Researcher: How does an antibody hold a surface where exposed hydrocarbon lies among charged side chains and open backbone groups? That is the problem posed by this DUF1858 domain-containing protein from Bacillota.

The target sequence is MAKLLDLNLTILELTTTYPELVSVLKDLGFEKITDPRIIQTAGRIMTIPKGCRIRKISMETVKQTCIDHGFTIIEEG

The starting antibody Fv, numbered sequentially along each chain, is VH: EVQLQESGPGLVKPSQSLSLTCTVTGYSITGRSLWNWLRQLPGNKLEWMGYINYDGDTSYNPSLKRRISITRDTSKNQFFLQLNSVTTEDTATYYCARRDLLKLTGLDYWGQGTSVTVSS VL: DIQMTQTTSSLSASLGDRVTISCRASQDISGVLNWYQQKPDGTVKLLIYYANNLHSGVPSRFSGSGSGTDYSLTISNLDQDDIATYFCQQYTKRPSTFGGGTKLEIK

A model of the two together, with the target as the first chain:
């Protein structure tokens, strides 16, 4: 089925469902995401949009990269 | 069962602020959900206004971003809409609605709606 | 913003009929679309989520289909309780947007 990237979910929730997302987000500038301790702590409250704001990473670039890796973006409820 | 109920004044004067309350029963607003405000303008025009999430973070429709504020009171299990500097074009039926984040669904529970008229 | 268009604003049909309500997005939304029913008293219910998934408690005579930019809601065996206005909603891109609605009346 489609890989659904709901931007309202936490990084822990998304990377648990889609383990391949770890390397994708690392390459986009989420460099500490490969540390399991960071995912299990900060990743419980962090979302991709929040991480983009804090790290000054382009949300548009992240969305397009995830689309290129087969994800469908869900942005609103 | 989750229930949502809008409340607030039905009449607001132009240039004032519109303030509405959504009272939630049967589910904690700190649960894994998004708590939305929507409105239906004349001509069946449904508009998503914004939400406050389980963690207190907000997201707003850019068309309203300078005028809208959504807040909550977790102790009363309520969330609130404030829309500033209203005009007659803000006359609408206002709804609150939930999106469950534990399921990939739409807005699965809605309040009954409350009519707000902006008039002198 | 993604514009959602329901070109049919009202539709009249008979009890027992099968009707199809169309919704078109201004760009590909990859199935990220819901259908809602608004009764005459203003009450709103979710019918279909993610293009073709039936929400819990919704009768199976409702179904959704489509992909890309073109989506449909089909109601089979029309019942008096189906008198309502039907809205589509995309939620792939903020702000989430709705179609203009299709009002269904029973002759």

Modeller: All structures and binding outcomes here are computed, not measured. Initially, the heavy chain meets the target's N8 loop and pairs charges with target D6, E13 and K50. Light-chain CDR-L3 follows the target's tail, from I73 to G77.

Researcher: The first trial combines heavy-chain L34->V and D55->L. What happens?

Modeller: Predicted affinity rises, and this becomes the reference. In CDR-H1, valine keeps leucine's contact with target N8 and adds G77. In CDR-H2, position 55 trades a salt bridge to target K50 for packing against I45. This trial cannot apportion the credit.

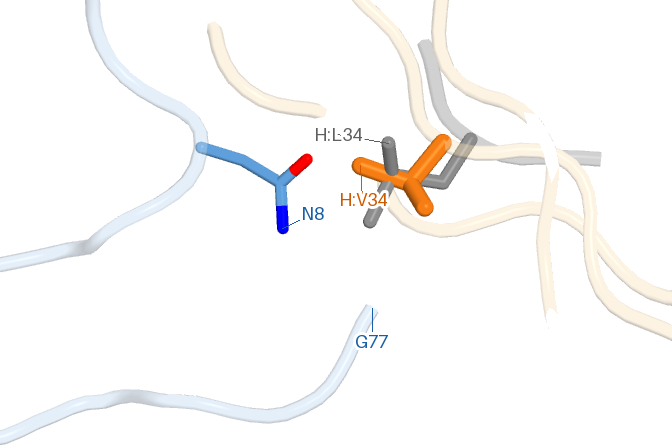
Heavy-chain L34->V beside target N8 and G77, with the old side chain gray, the new one orange and target residues blue. Dashes in these pictures mark polar contacts in a single prediction; the text goes by what most predictions agree on, which may be fewer bonds.

Researcher: What about light-chain T92->H, in CDR-L3?

Modeller: Computed binding goes up, making this the new reference. Like threonine, histidine hydrogen-bonds to the backbone of target I73, but it also rests against that residue. The ring probably helps by adding nonpolar contact while preserving the bond.

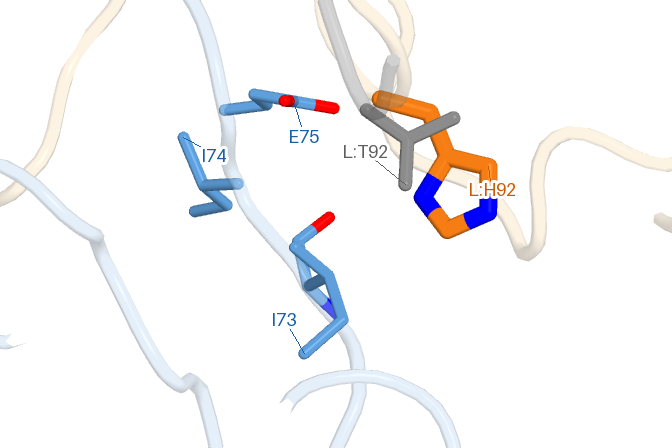
Light-chain T92->H with target I73, I74 and E75.

Researcher: And reversing an earlier substitution, with heavy-chain L55->D?

Modeller: Predicted affinity falls sharply, so leucine stays. Aspartate recovers the salt bridge to target K50 but gives up I45. Covering a hydrophobic side chain seems worth more here than an ion pair that competes with water.

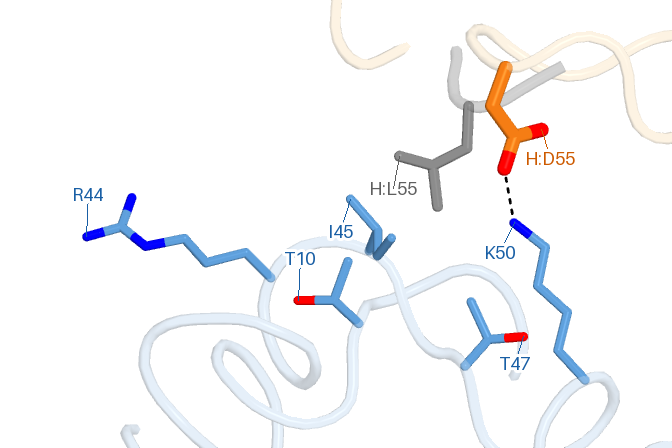
Heavy-chain L55->D with target I45, T47 and K50.

Researcher: How does heavy-chain G106->H fare, in CDR-H3?

Modeller: It is predicted to be very damaging and is dropped. Glycine has no steady target contact, whereas histidine bonds to the backbone of target E76 and touches G77. Contacts with target A2, D6 and E13 disappear elsewhere, so the added bulk may shift the fit.

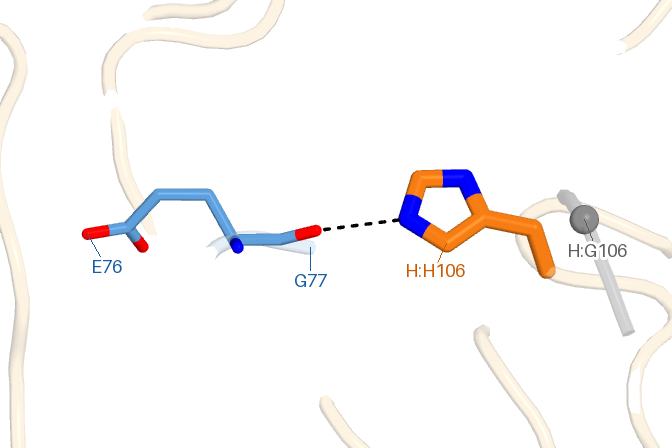
Heavy-chain G106->H near target E76 and G77.

Researcher: The next trial joins light-chain V32->T, Y91->A and K93->L.

Modeller: The predicted effect is positive, and this design becomes the reference. Threonine in CDR-L1 settles against target I74, which valine only grazes. Alanine gives up tyrosine's I74 contact but lies against target E76, adding a backbone bond there. Leucine meets target I73, where lysine offers little contact. Removing the ring may let the tail sit closer, though no substitution is isolated.

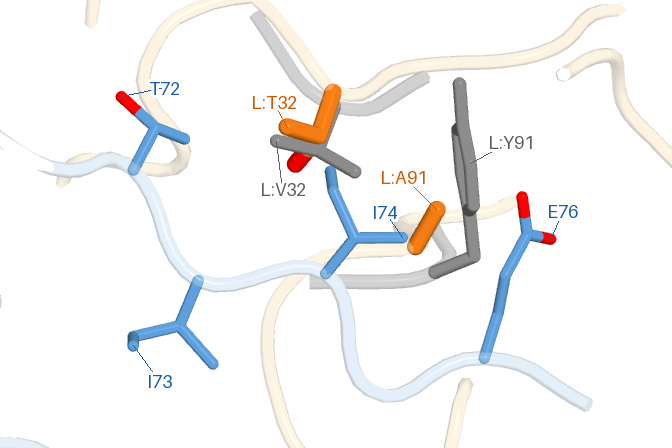
Light-chain Y91->A and V32->T with target I73, I74 and E76.

Researcher: What of light-chain Y50->N, L93->G and R94->S together?

Modeller: That design ranks lower and is set aside. In CDR-L2, asparagine loses tyrosine's packing on target L4 and I74 and its hydrogen bond to E76. Glycine leaves target I73, and serine still touches E75 but without arginine's backbone bond. Lost hydrophobic cover is a plausible cause.

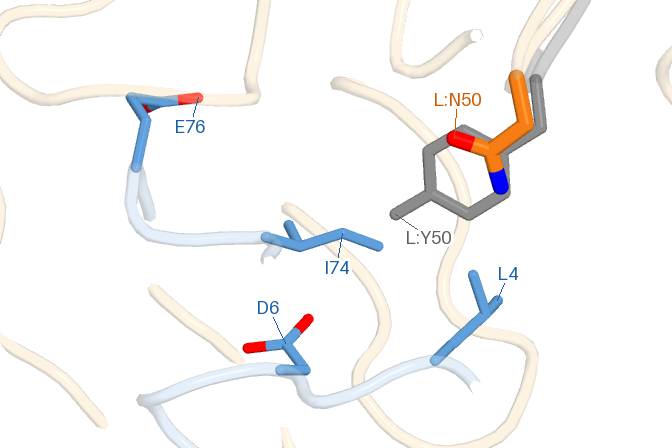
Light-chain Y50->N with target L4, I74 and E76.

Researcher: And heavy-chain D57->E with light-chain L93->M?

Modeller: The pair is predicted to be tolerated, with no clear gain, so the reference stands. In CDR-H2, glutamate replaces the salt bridge to target K50 with packing there and a hydrogen bond to T47. Methionine loses target I73. Either these contacts are negotiable or the changes offset each other.

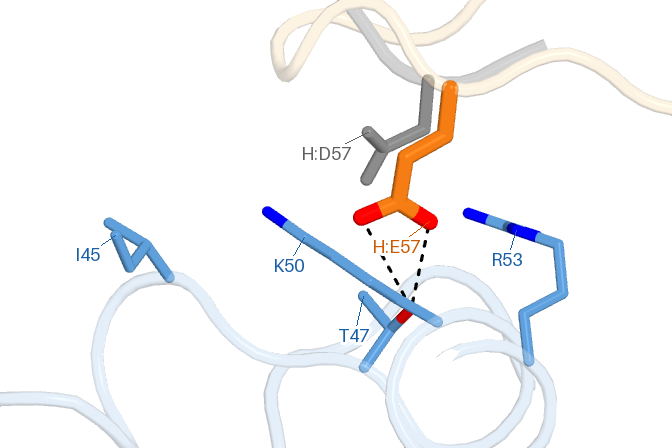
Heavy-chain D57->E with target T47 and K50.

Researcher: What follows from heavy-chain L55->A and light-chain H92->S?

Modeller: Computed binding goes down, and neither is kept. Alanine no longer reaches target I45. Serine retains the hydrogen bonds to target I73 and E75 but not the packing against I73. Each uncovers an isoleucine, so either could be responsible.

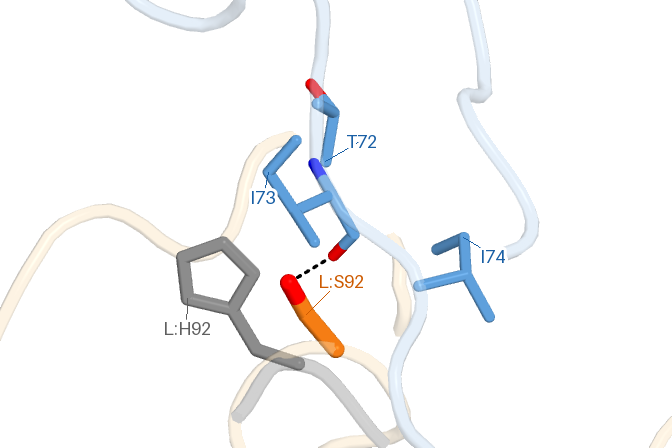
Light-chain H92->S with target T72, I73 and I74.

Researcher: Now take heavy-chain L101->N and G106->P, both in CDR-H3.

Modeller: The predicted effect is strongly negative, leaving the reference unchanged. Asparagine keeps target L9 but swaps leucine's packing on N8 for a bond to its backbone. Proline, like glycine, hardly meets the target, and heavy-chain V34 and N36 lose target G77. Added polarity or a stiffened loop could be the cause.

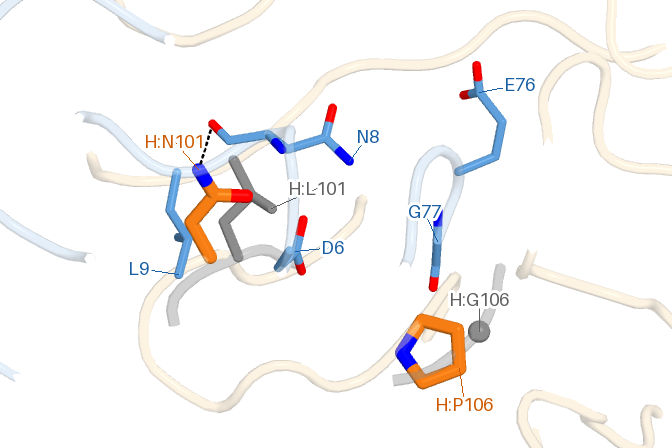
Heavy-chain L101->N and G106->P with target N8, L9 and G77.

Researcher: How about heavy-chain R99->M with light-chain V32's replacement changed again, T32->I?

Modeller: This ranks far lower and is discarded. In the reference, that CDR-H3 arginine forms salt bridges with target D6 and E76 and bonds to the tail's backbone, while threonine touches target I74. The variant yields no reliable bound structure, so its contacts are unknown. Methionine cannot neutralize those acids, but isoleucine may share the blame.

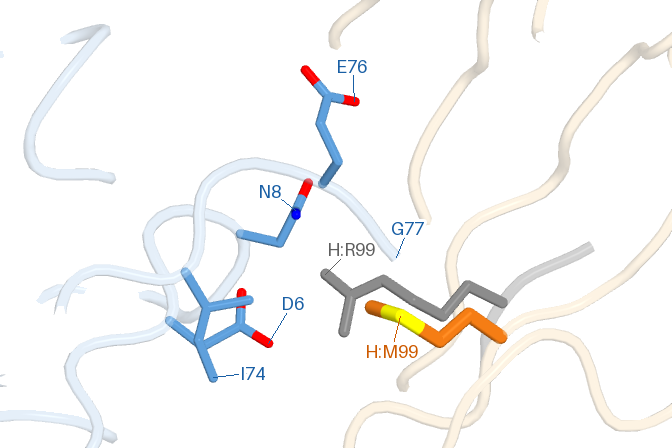
Heavy-chain R99->M with target D6, E76 and G77.

Researcher: And the reversal heavy-chain V34->L alone?

Modeller: Predicted affinity falls steeply, so valine remains. Leucine still touches target N8 but loses G77, as does nearby heavy-chain N36. The shorter side chain probably leaves room for the target's terminus.

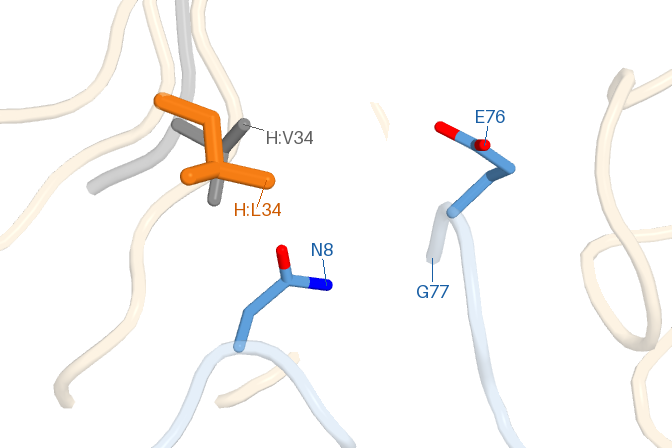
Heavy-chain V34->L with target N8 and G77.

Researcher: What do light-chain S30->N and H92->G do?

Modeller: Computed binding goes down a long way, and the reference holds. In CDR-L1, asparagine adds a hydrogen bond to serine's existing contact with target T72. Glycine keeps backbone pairing with target E75 but loses both the bond and the packing at I73, which may outweigh that addition.

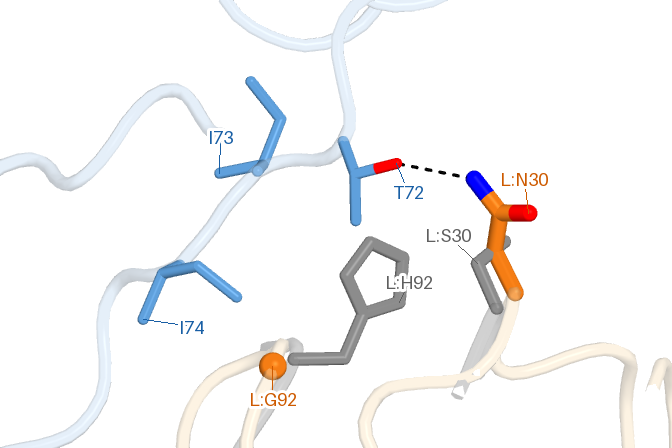
Light-chain H92->G and S30->N with target T72, I73 and I74.

Researcher: And heavy-chain R99->H by itself?

Modeller: It is predicted to be damaging, so arginine is retained. Histidine hydrogen-bonds to target D6 and touches G77, but the salt bridges and backbone bonds vanish. Shorter and mostly neutral, it seems unable to span the acidic groups.

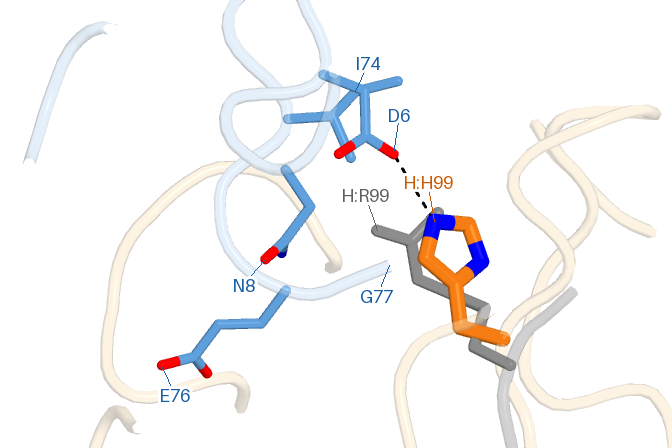
Heavy-chain R99->H with target D6, E76 and G77.

Researcher: What comes of heavy-chain G31->S plus light-chain H92->Q?

Modeller: The pair ranks much lower and is not adopted. Heavy-chain position 31, in CDR-H1, has no stable target contact either way. Glutamine keeps the backbone bond to target E75 but leaves I73 for T72. That looks the likelier cause, though serine could alter its own loop.

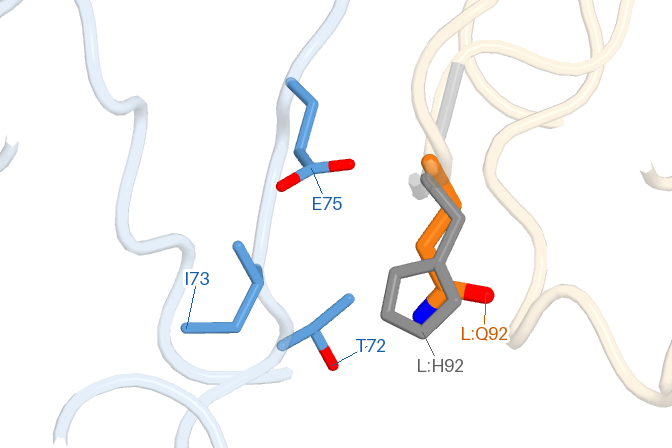
Light-chain H92->Q with target T72, I73 and E75.

Researcher: What about light-chain H92->L alone?

Modeller: The predicted effect is heavily negative, and histidine stays. Leucine only brushes the target's strand, losing the packing at I73 and the hydrogen bonds to I73 and E75. Hydrophobic bulk alone appears insufficient beside this polar backbone.

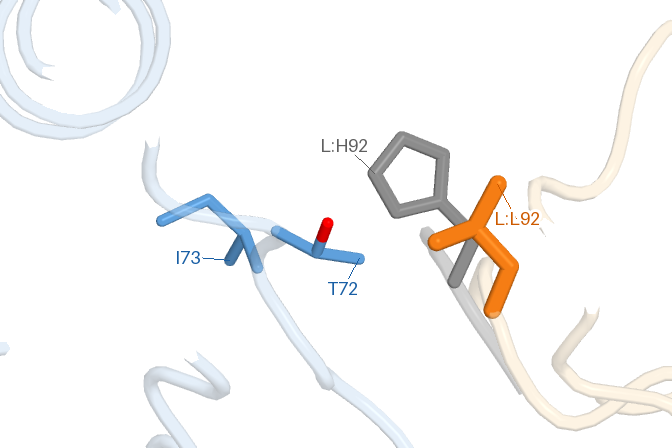
Light-chain H92->L with target T72 and I73.

Researcher: And heavy-chain G106->A with light-chain L93->F?

Modeller: Predicted affinity falls, so the reference is kept. Phenylalanine preserves leucine's contact with target I73 and adds I67. Alanine, like glycine, just skims target E76, but heavy-chain R99 loses its salt bridge there. Even a methyl may disturb CDR-H3, although the substitutions cannot be separated.

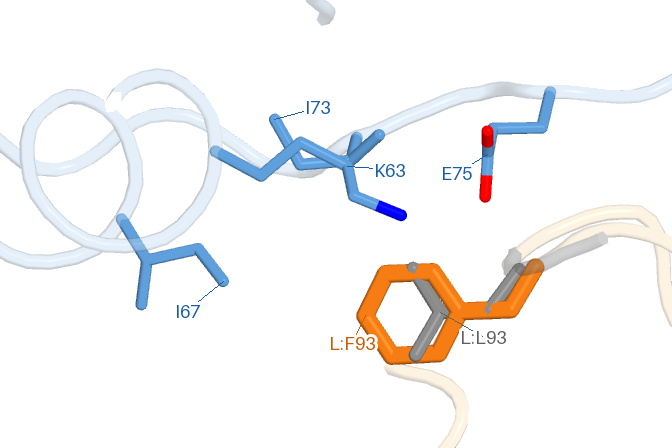
Light-chain L93->F with target I67, I73 and E75.

Researcher: Which design comes out best overall?

Modeller: The reference from the fifth trial, whose predicted binding is far above the start, with a confidently modelled interface. It carries heavy-chain L34->V and D55->L, and light-chain V32->T, Y91->A, T92->H and K93->L.

Its sequence is VH: EVQLQESGPGLVKPSQSLSLTCTVTGYSITGRSVWNWLRQLPGNKLEWMGYINYLGDTSYNPSLKRRISITRDTSKNQFFLQLNSVTTEDTATYYCARRDLLKLTGLDYWGQGTSVTVSS VL: DIQMTQTTSSLSASLGDRVTISCRASQDISGTLNWYQQKPDGTVKLLIYYANNLHSGVPSRFSGSGSGTDYSLTISNLDQDDIATYFCQQAHLRPSTFGGGTKLEIK

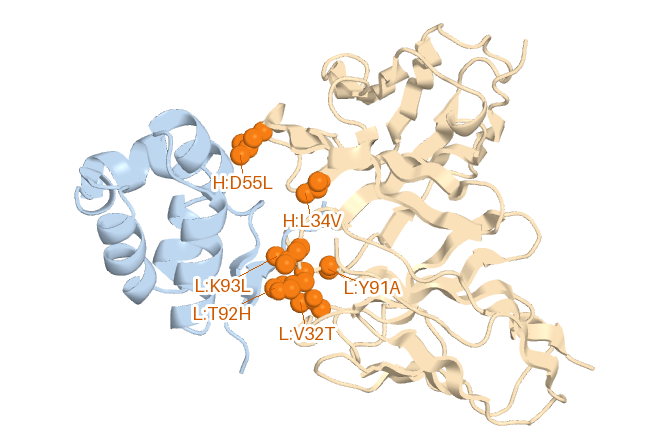
The final complex, with the target pale blue, the binder pale orange and side chains that differ from the start as orange spheres.

Researcher: So what does this target want from a binder?

Modeller: The predictions favor a close fit around its tail. That means a long, positive arginine at heavy-chain 99 for target D6 and E76, compact valine at heavy-chain 34 beside target N8 and G77, and glycine at heavy-chain 106. Light-chain 92 does best as histidine, which both bonds to and covers target I73. Heavy-chain 55 favors leucine against target I45.

With less certainty, since they change only in groups, the predictions support heavy-chain L101 on target N8 and L9, light-chain Y50 on target L4 and I74, and small residues at light-chain 32 and 91. Heavy-chain 57 and light-chain 93 appear to allow some variation. The predictions argue against crowding the target's terminus, leaving its acids unpaired, or giving up hydrophobic contact at target I45 for a salt bridge.